The target was a bacterial CENP-V/GFA domain-containing protein.

Target sequence: MKPSILPMTGKCRCGEVRFQITQSPLMTAACHCTGCQRMSGSAYSLTAMIPVDGFYVIEGDTVVGGLRGPQLHHNFCPSCMTWMFTRIEGVHTFVNVRPTLLEDANWFSPFIETMTVEKLDWATTPAKHSFQGFPAMDEMPDLIAEYAASS

Starting minibinder: SKQRDGESDSEYERRLERERERRRKRIMREMVESVKKALKKGFSKEALVSIVAFLLSDGDPMHLALLKEIQELLKD

Predicted complex (target, then binder):
């Protein structure tokens, strides 16, 4: 449920952009909404929520894409268009990282899954907690604590 | 929902899109109410902004509009 070794490097498909995580995630998730399906070209998106102090782009430049609005800064490699991480305007506490880009992604498992109301019928995950929409906000501290205590 | 007798493929797809849209709007309203409830319970605005941003960061335009609404609600 947690990275086996830190720091750990990740890269885009072509290798021109490289990033590093130096801290374990605060939470891991799969989102089944149709927006995530289209963005990823997959059954769901996968996210590791990494503290901002634990994430660095160490090589190459990224471009923002995926939405026309100013708030969601989805970062891609400009050469191979790999979606790598997302920053959010006005939010300076974490970065949402695509965990399968890490050199060792076998530690990753989604702890929660969201928007299952839109999931593909065949798509399953090992998530411990499953939500048709999203968890209630007053439920989130307990979920975060439970994830932190998991091995 | 299954396609109905006499419903064309395009009519069926439009009906499915409306159903998904209604469901999404309900889920988003539930998120707003959940944020308001947590505020009344004394949860930190900073923590709520982070949690909401994490959950709604998937790039859907409807989620973006909702994120803006919640960030405004949680200002200061």
């Amino acid at each position: 449920m947690k990275p086996s070794i830190l720091p750990m490097t990740g890269k885009c498909r072509c290798g021109e952009v490289r990033f590093q995580i130096t801290q374990s995630p605060l939470m891991t998730a799969a989102c089944h909404c149709t927006g995530c399906q289209r963005m990823s070209g997959s059954a769901y998106s996968l996210t590791a929520m990494i503290p901002v102090d634990g994430f660095y782009v160490i090589e190459g430049d990224t471009v923002v894409g995926g939405l026309r609005g100013p708030q969601l800064h989805h970062n891609f490699c400009p050469s191979c268009m790999t979606w790598m991480f997302t920053r959010i305007e006005g939010v300076h506490t974490f970065v949402n990282v695509r965990p399968t880009l890490l050199e060792d992604a076998n530690w990753f498992s989604p702890f929660i899954e969201t928007m299952t109301v839109e999931k593909l019928d065949w798509a399953t995950t090992p998530a411990k907690h499953s939500f048709q929409g999203f968890p209630a906000m007053d439920e989130m501290p307990d979920l975060i604590a439970e994830y932190a205590a998991s091995s | 929902s299954k396609q109905r007798d006499g419903e064309s493929d395009s009519e069926y797809e439009r009906r499915l899109e409306r159903e998904r849209e209604r469901r999404r709007k309900r889920i988003m309203r539930e998120m707003v109410e959940s944020v308001k409830k947590a505020l009344k319970k004394g949860f930190s605005k900073e923590a709520l902004v982070s949690i909401v941003a994490f959950l709604l960061s998937d790039g859907d335009p409807m989620h973006l509009a909702l994120l803006k609404e919640i960030q405004e609600l949680l200002k200061d």

All structures and binding outcomes described here were computed, not measured.

## Design 1: S34K/L48F

In the starting binder, the first baseline, Ser34 in helix 1 hydrogen-bonded to the backbone of target Met137, and Leu48 in helix 2 rested against the same residue. When the binder carried S34K/L48F, its predicted affinity fell sharply, and the swaps were dropped. No reliable binding arrangement emerged, so crowding around Met137 was only a possible explanation.

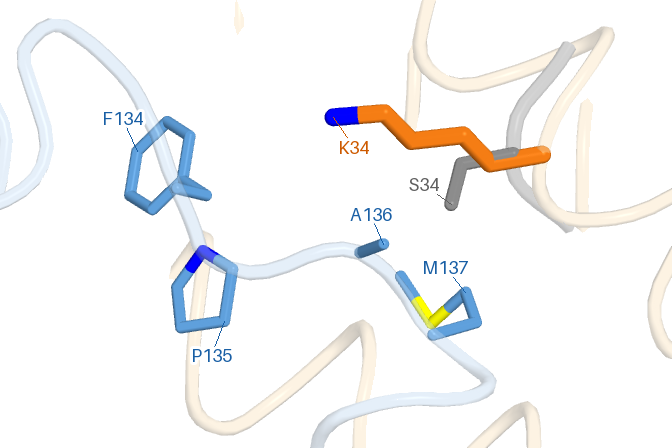
S34K beside target Phe134, Pro135, Ala136 and Met137, with the old side chain gray, the new one orange and target residues blue. In every panel, a dashed line is a polar contact in that particular model; the description keeps to bonds found in a majority of the models.

## Design 2: R20E/I51F/H63G

Binder Arg20 had no stable partner, Ile51 in helix 2 touched target Met137 and Met140, and loop residue His63 met target Cys33 and Phe134. According to the prediction, R20E/I51F/H63G made the binder better at holding the target, and this became the baseline.

Phe51 kept both methionines and also reached target Pro141 and Ile144, plausibly covering this hydrophobic patch more fully. Glu20 hydrogen-bonded to target Thr34 but lay near the like-charged Glu118, while Gly63 made no lasting contact. No single swap could be credited.

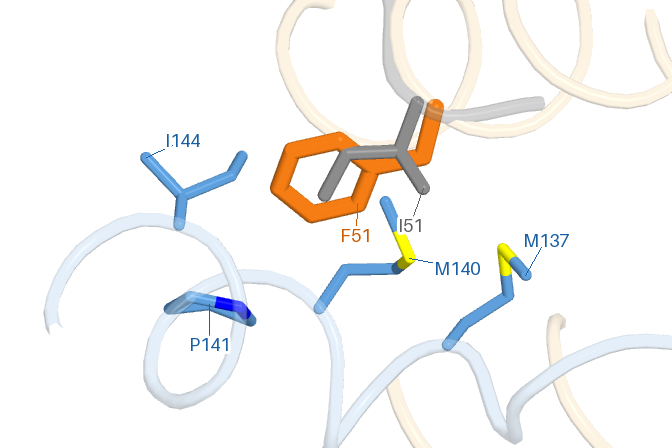
I51F with target Met137, Met140, Pro141 and Ile144.

## Design 3: P61M/L67Y

The binder's loop residue Pro61 lay against target Leu67, while its own Leu67, in helix 3, grazed target Leu72 and Ile88. With P61M/L67Y, the modelled association seemed to improve, and both swaps joined the baseline.

Met61 settled against target Met115 and Phe134, whereas Tyr67 only brushed target Gln71. Salt bridges appeared from binder Lys37 and Asp60 to target Asp138 and Arg68, respectively. Replacing a rigid proline may have let the loop fit better, although that swap was not tested alone.

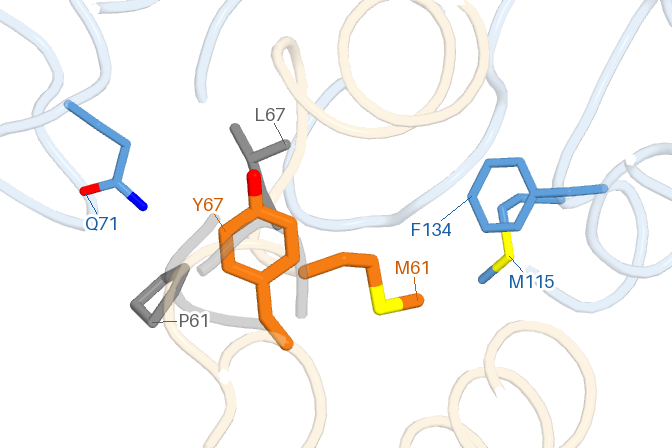
P61M/L67Y with target Gln71, Met115 and Phe134, the old binder overlaid on the new pose.

## Design 4: F51Y/L55V

Binder Phe51 covered target Met137, Met140, Pro141 and Ile144, and Leu55, a helical turn along, touched target Phe134 and Pro135. Carrying F51Y/L55V, the binder had far lower predicted affinity, so the baseline stood.

The binder shifted on the target. Tyr51 hydrogen-bonded to the Pro135 backbone but left Pro141 and Ile144, and the shorter Val55 kept only Phe134. Satisfying the new hydroxyl may have come at the cost of hydrophobic packing.

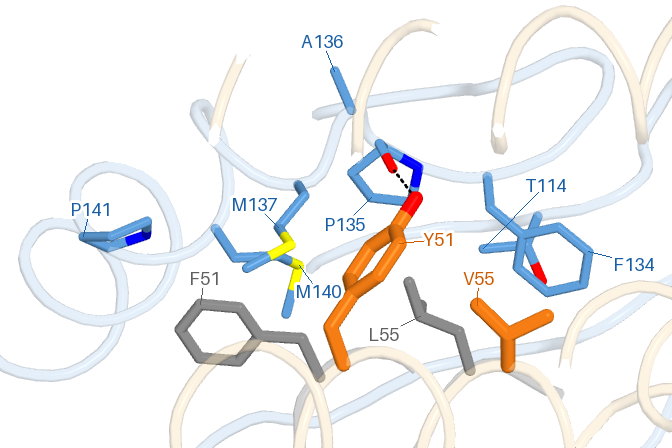
F51Y/L55V near target Phe134, Pro135, Ala136, Met137 and Met140.

## Design 5: F51D/D58E/Y67F

Binder Phe51 sat on the methionine patch, and Tyr67 skimmed target Gln71. Asp58, in the binder's loop, hydrogen-bonded to target Ser45 and Thr47, touched Trp83 and formed a salt bridge with Arg98. The prediction made F51D/D58E/Y67F worse than the baseline at holding the target.

Asp51 retained only Met140. Glu58 met target Cys31 and Thr47 but lost the salt bridge, while Phe67 lay against target Gln71 and Ile88. A charge on an oily surface and an overlong acid in the loop could both have contributed.

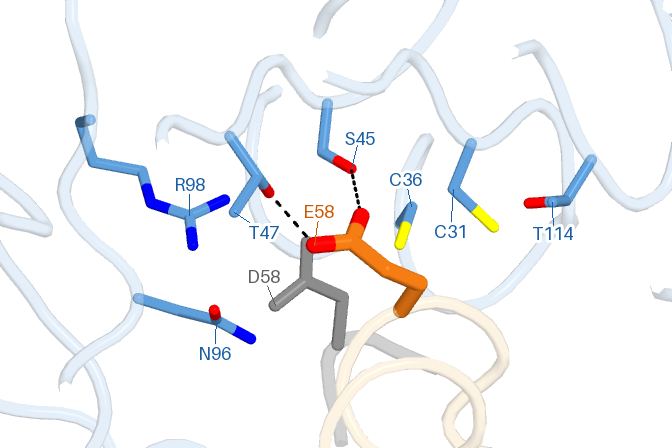
D58E among target Cys31, Ser45, Thr47 and Arg98.

## Design 6: K37P/V49P/F54I

Binder Lys37 paired with target Asp138, and Val49 grazed target Val91. Phe54, in helix 2, nestled among target Met27, Thr47, Met49, Phe94 and Met140. With K37P/V49P/F54I, the computed association seemed to deteriorate greatly, and the baseline was kept.

Ile54 held only Met27 and Met49, and both prolines made marginal contact, with no salt bridge at position 37. Proline lacks the backbone NH that helices rely on, so strain may have compounded the loss of the ring.

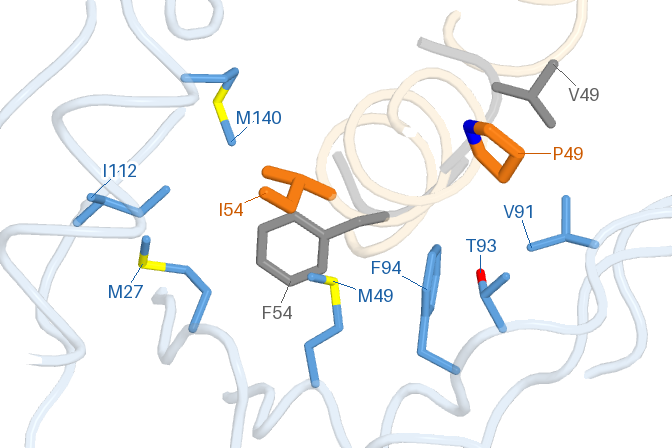
V49P/F54I near target Met27, Met49, Val91, Thr93 and Phe94.

## Design 7: S34M/F51W/Y67H

Binder Ser34 bonded to the target's Met137 backbone, Phe51 covered the adjoining patch, and Tyr67 lightly touched target Gln71. Once the binder carried S34M/F51W/Y67H, its expected affinity dropped far below the baseline's.

Met34 traded the hydrogen bond for contact with target Ala136, and His67 had no consistent partner. Trp51 reached the same residues as phenylalanine, so its contacts did not explain the drop. Losing the small serine was a plausible cause.

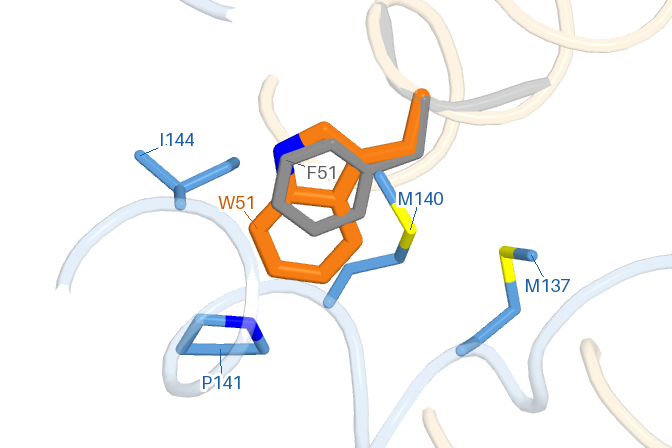
F51W with target Met137, Met140, Pro141 and Ile144.

## Design 8: F51G/F54I

The binder's Phe51 and Phe54 both touched target Met140, the first extending to Ile144 and the second to Met27. In the prediction, F51G/F54I left the binder much worse at holding the target, and neither swap was kept.

Gly51 scarcely reached target Met137, while Ile54 retained target Met49, Phe94 and Met140 but lost Met27 and Thr47. Removing both rings probably left the hydrophobic center underfilled.

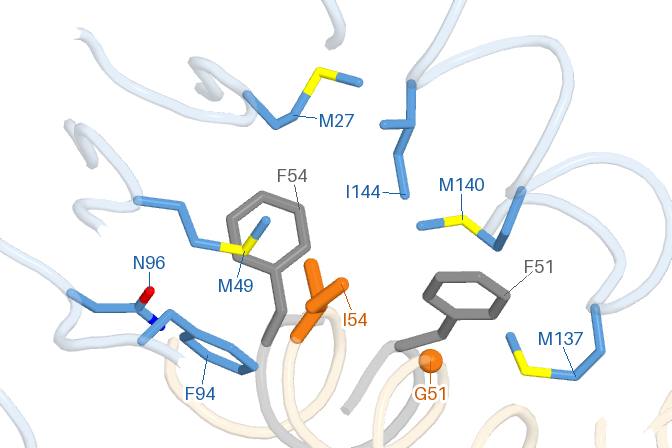
F51G/F54I among target Met27, Met49, Phe94, Met137 and Met140.

## Design 9: I27V/K37D/A53L

In binder helix 1, Ile27 touched target Met115, Gly133 and Phe134, and Lys37 paired with target Asp138. Ala53 in helix 2 faced target Ile88, Val91 and Phe94. With I27V/K37D/A53L, the modelled association appeared weaker than the baseline's.

Val27 lost Gly133, Leu53 lost Phe94 despite its greater size, and Asp37 found no partner. Charge repulsion from Asp138 and a looser fit were likely contributors.

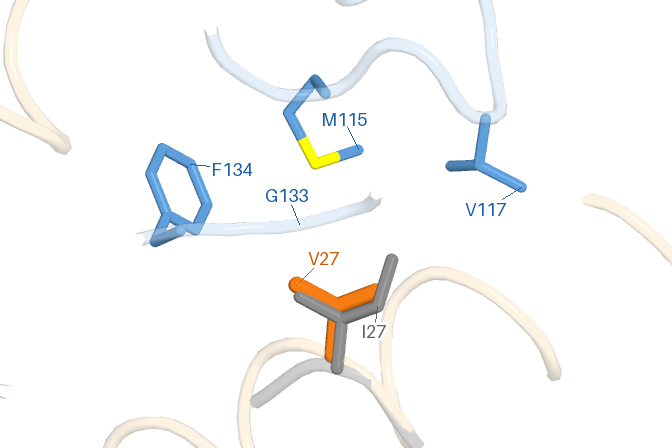
I27V beside target Met115, Val117, Gly133 and Phe134.

## Design 10: E20R/D58Q/M62D

In this baseline, binder Glu20 only skirted target Thr34, Arg38 and Glu118. Asp58 engaged target Ser45, Thr47 and Arg98, and Met62 leaned on target Leu72. When the binder carried E20R/D58Q/M62D, its predicted affinity fell, and the design was set aside.

Arg20 stayed peripheral, and Asp62 gave up Leu72 for a faint contact with target Arg68. Gln58 hydrogen-bonded to target Ser45 and Thr114, but a neutral amide could not replace the Arg98 salt bridge, which may explain part of the loss.

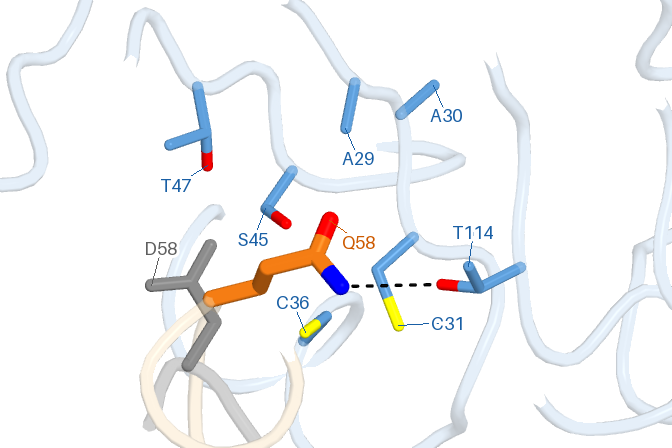
D58Q among target Cys31, Ser45, Thr47 and Thr114.

## Design 11: M31I/F54V

Binder Met31, in helix 1, spanned target Phe134 and Met137, while Phe54 filled the site lined by target Met27, Met49 and Phe94. According to the prediction, M31I/F54V made the binder far worse than the baseline at holding the target.

Ile31 kept only Phe134, and Val54 no longer reached target Met27 or Thr47. Both replacements were hydrophobic, suggesting that reach and shape mattered as well as oiliness.

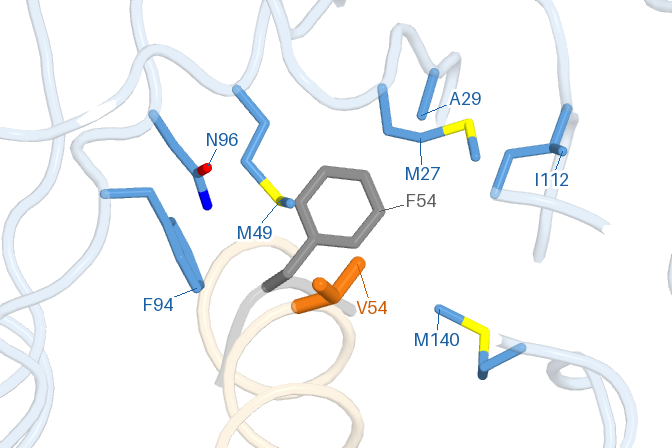
F54V with target Met27, Met49, Phe94 and Met140.

## Design 12: E46M/L55F

In binder helix 2, Glu46 had no regular partner and Leu55 rested on target Phe134 and Pro135. With E46M/L55F, the computed association seemed to weaken, leaving the baseline in place.

Met46 grazed target Thr93, and Phe55 added target Ile112, Thr114, Met137 and Met140. However, binder Leu48 lost Met137 and binder Phe54 lost Met140. The new ring may have gained its contacts by displacing its neighbors.

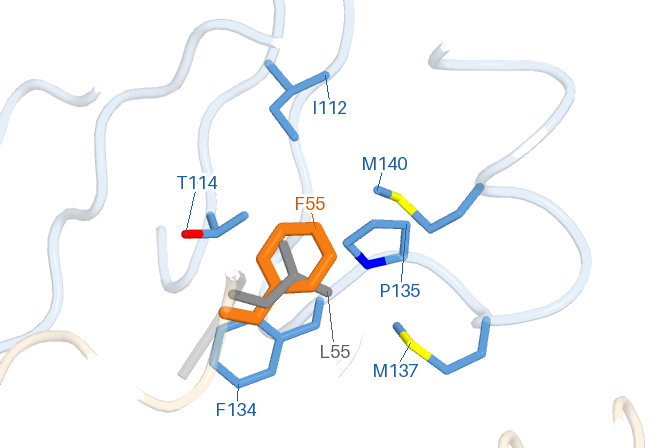
L55F among target Ile112, Thr114, Phe134, Pro135, Met137 and Met140.

## Design 13: K41I/L48V/M62K

Binder Lys41 formed a salt bridge with target Asp138, while Leu48 and Met62 touched target Met137 and Leu72, respectively. Carrying K41I/L48V/M62K lowered the binder's expected affinity, and the swaps were discarded.

Val48 still met Met137, and Lys62 lay against target Leu67 and Leu72. Ile41 hardly reached Asp138, and binder Asp60 lost its bridge to target Arg68, so poorer charge pairing was a reasonable explanation.

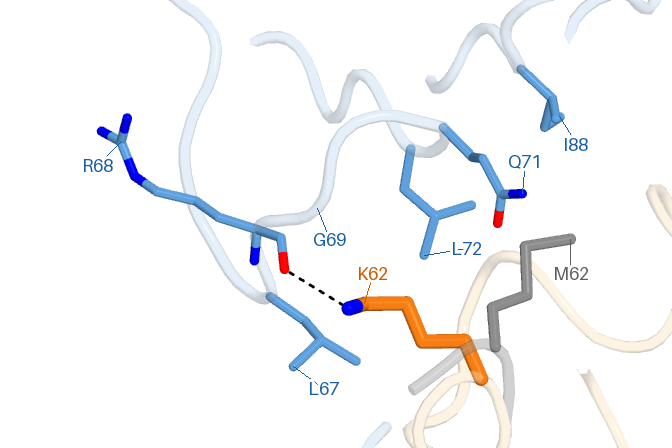
M62K near target Leu67, Arg68 and Leu72.

## Design 14: E20R/G63Q

Binder Glu20 made only glancing contact with target Thr34, Arg38 and Glu118, as did Gly63 with target Arg68. By the prediction, E20R/G63Q made the binder about as good at holding the target as before, and the baseline stayed.

Arg20 approached the like-charged Arg38, and Gln63 rested on target Leu67. Binder Tyr67 gained a hydrogen bond to target Gln71, while binder Asp60 lost its salt bridge. Gains and losses at the rim may have cancelled.

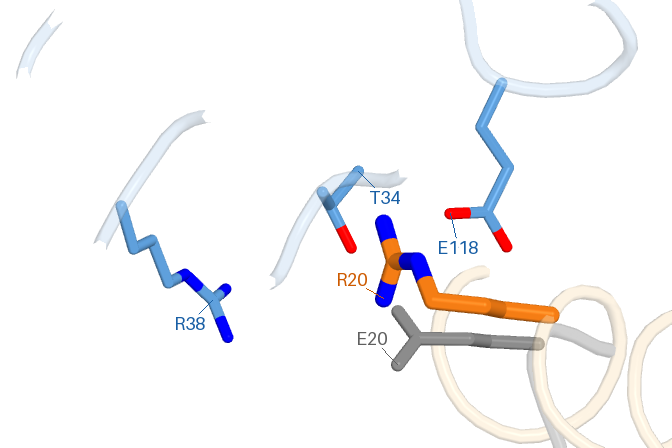
E20R beside target Thr34, Arg38 and Glu118.

## Design 15: S34L/V52Y/M61F

Binder Ser34 hydrogen-bonded to target Met137, which Val52 just brushed, and Met61 lay on target Met115 and Phe134. With S34L/V52Y/M61F, the modelled association seemed to deteriorate severely relative to the baseline.

The binder could not be placed with confidence, leaving no contacts to interpret. The bulkier side chains may simply not have fitted.

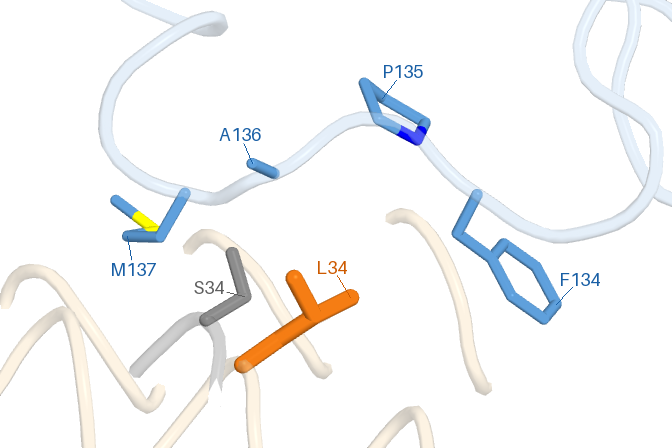
S34L with target Phe134, Pro135, Ala136 and Met137.

## Design 16: S34M/A38S/D60N

Binder Ser34 and Ala38 both met target Met137, and Asp60 paired with target Arg68. When the binder carried S34M/A38S/D60N, its predicted affinity fell steeply, and the baseline remained.

Met34 again touched target Ala136 in place of the backbone bond, Ser38 made only weak contact, and Asn60 lost the salt bridge. Every design that enlarged Ser34 had fared far worse, suggesting a need for a small hydrogen-bonding residue, though other swaps always came along.

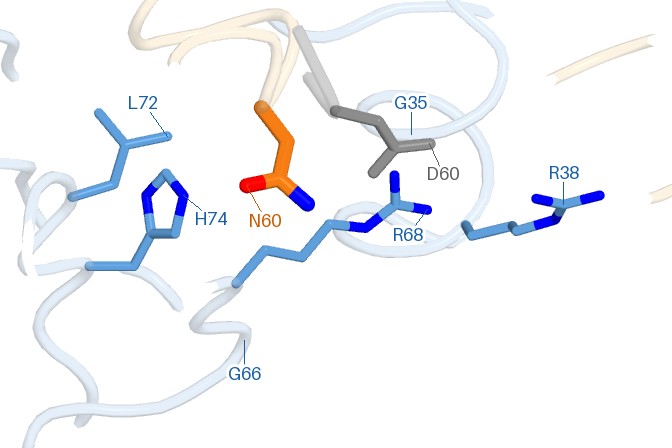
D60N near target Gly66, Arg68, Leu72 and His74.

## Design 17: A38V/A53Y

Binder Ala38 sat against target Met137, and Ala53 against target Ile88, Val91 and Phe94. According to the prediction, A38V/A53Y made the binder worse than the baseline at holding the target.

Val38 added target Asp138, and Tyr53 kept alanine's partners. Elsewhere, binder Phe54 lost target Met140, and binder Ser57 and Asp58 lost hydrogen bonds to target His74 and Ser45. The extra bulk may have nudged helix 2 and the loop out of place.

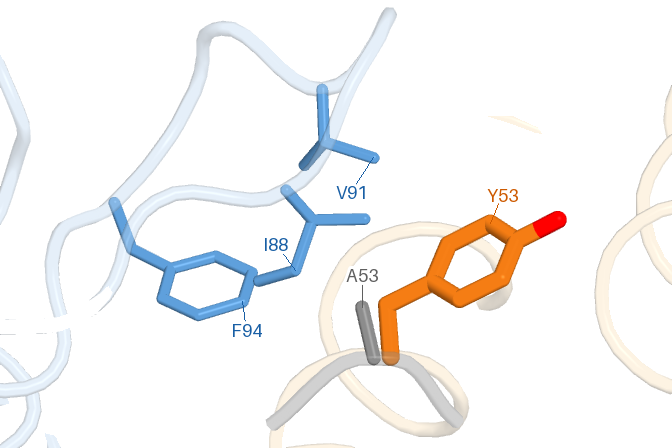
A53Y with target Ile88, Val91 and Phe94.

## What this target wants from a binder

The best overall was design 3, which carried R20E/I51F/P61M/H63G/L67Y. It was predicted to bind far better than the starting binder, with a confidently modelled interface.

Final sequence: SKQRDGESDSEYERRLEREEERRRKRIMREMVESVKKALKKGFSKEALVSFVAFLLSDGDMMGLALYKEIQELLKD

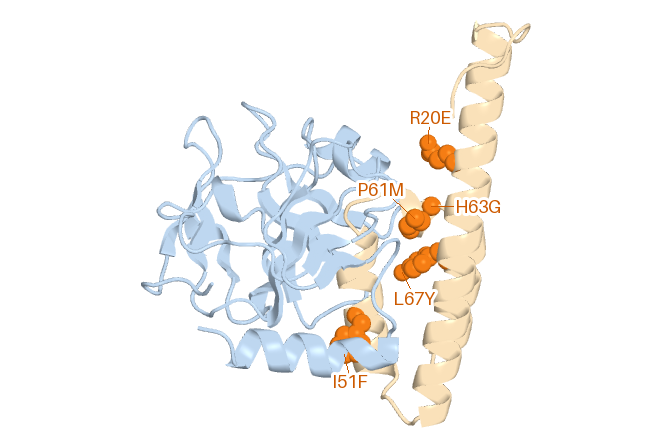
The final complex, with the target pale blue, the binder pale orange and side chains that differ from the start as orange spheres.

Because swaps always came in groups, the preferences at individual positions are inferences. The predictions favored a hydrophobic center on binder helix 2, with Phe51 over target Met137, Met140, Pro141 and Ile144, and Phe54 among target Met27, Met49 and Phe94. Binder Ile27, Met31, Leu55 and Met61 supplied nonaromatic hydrophobic packing around target Phe134.

Around that center, the predictions favored a small serine at binder position 34 for the target's Met137 backbone, and lysines at 37 and 41 for target Asp138. In the loop, they favored aspartate at 58 for target Ser45, Thr47 and Arg98, and at 60 for target Arg68. Binder positions 20 and 63 appeared more tolerant.

The predictions disfavored designs that replaced either central phenylalanine, enlarged Ser34, Ala38 or Ala53, put prolines into the helices, or removed the charges facing target Asp138, Arg98 and Arg68. Added bulk was favored only in some places, most clearly where it reached fresh hydrophobic surface while leaving the central contacts intact.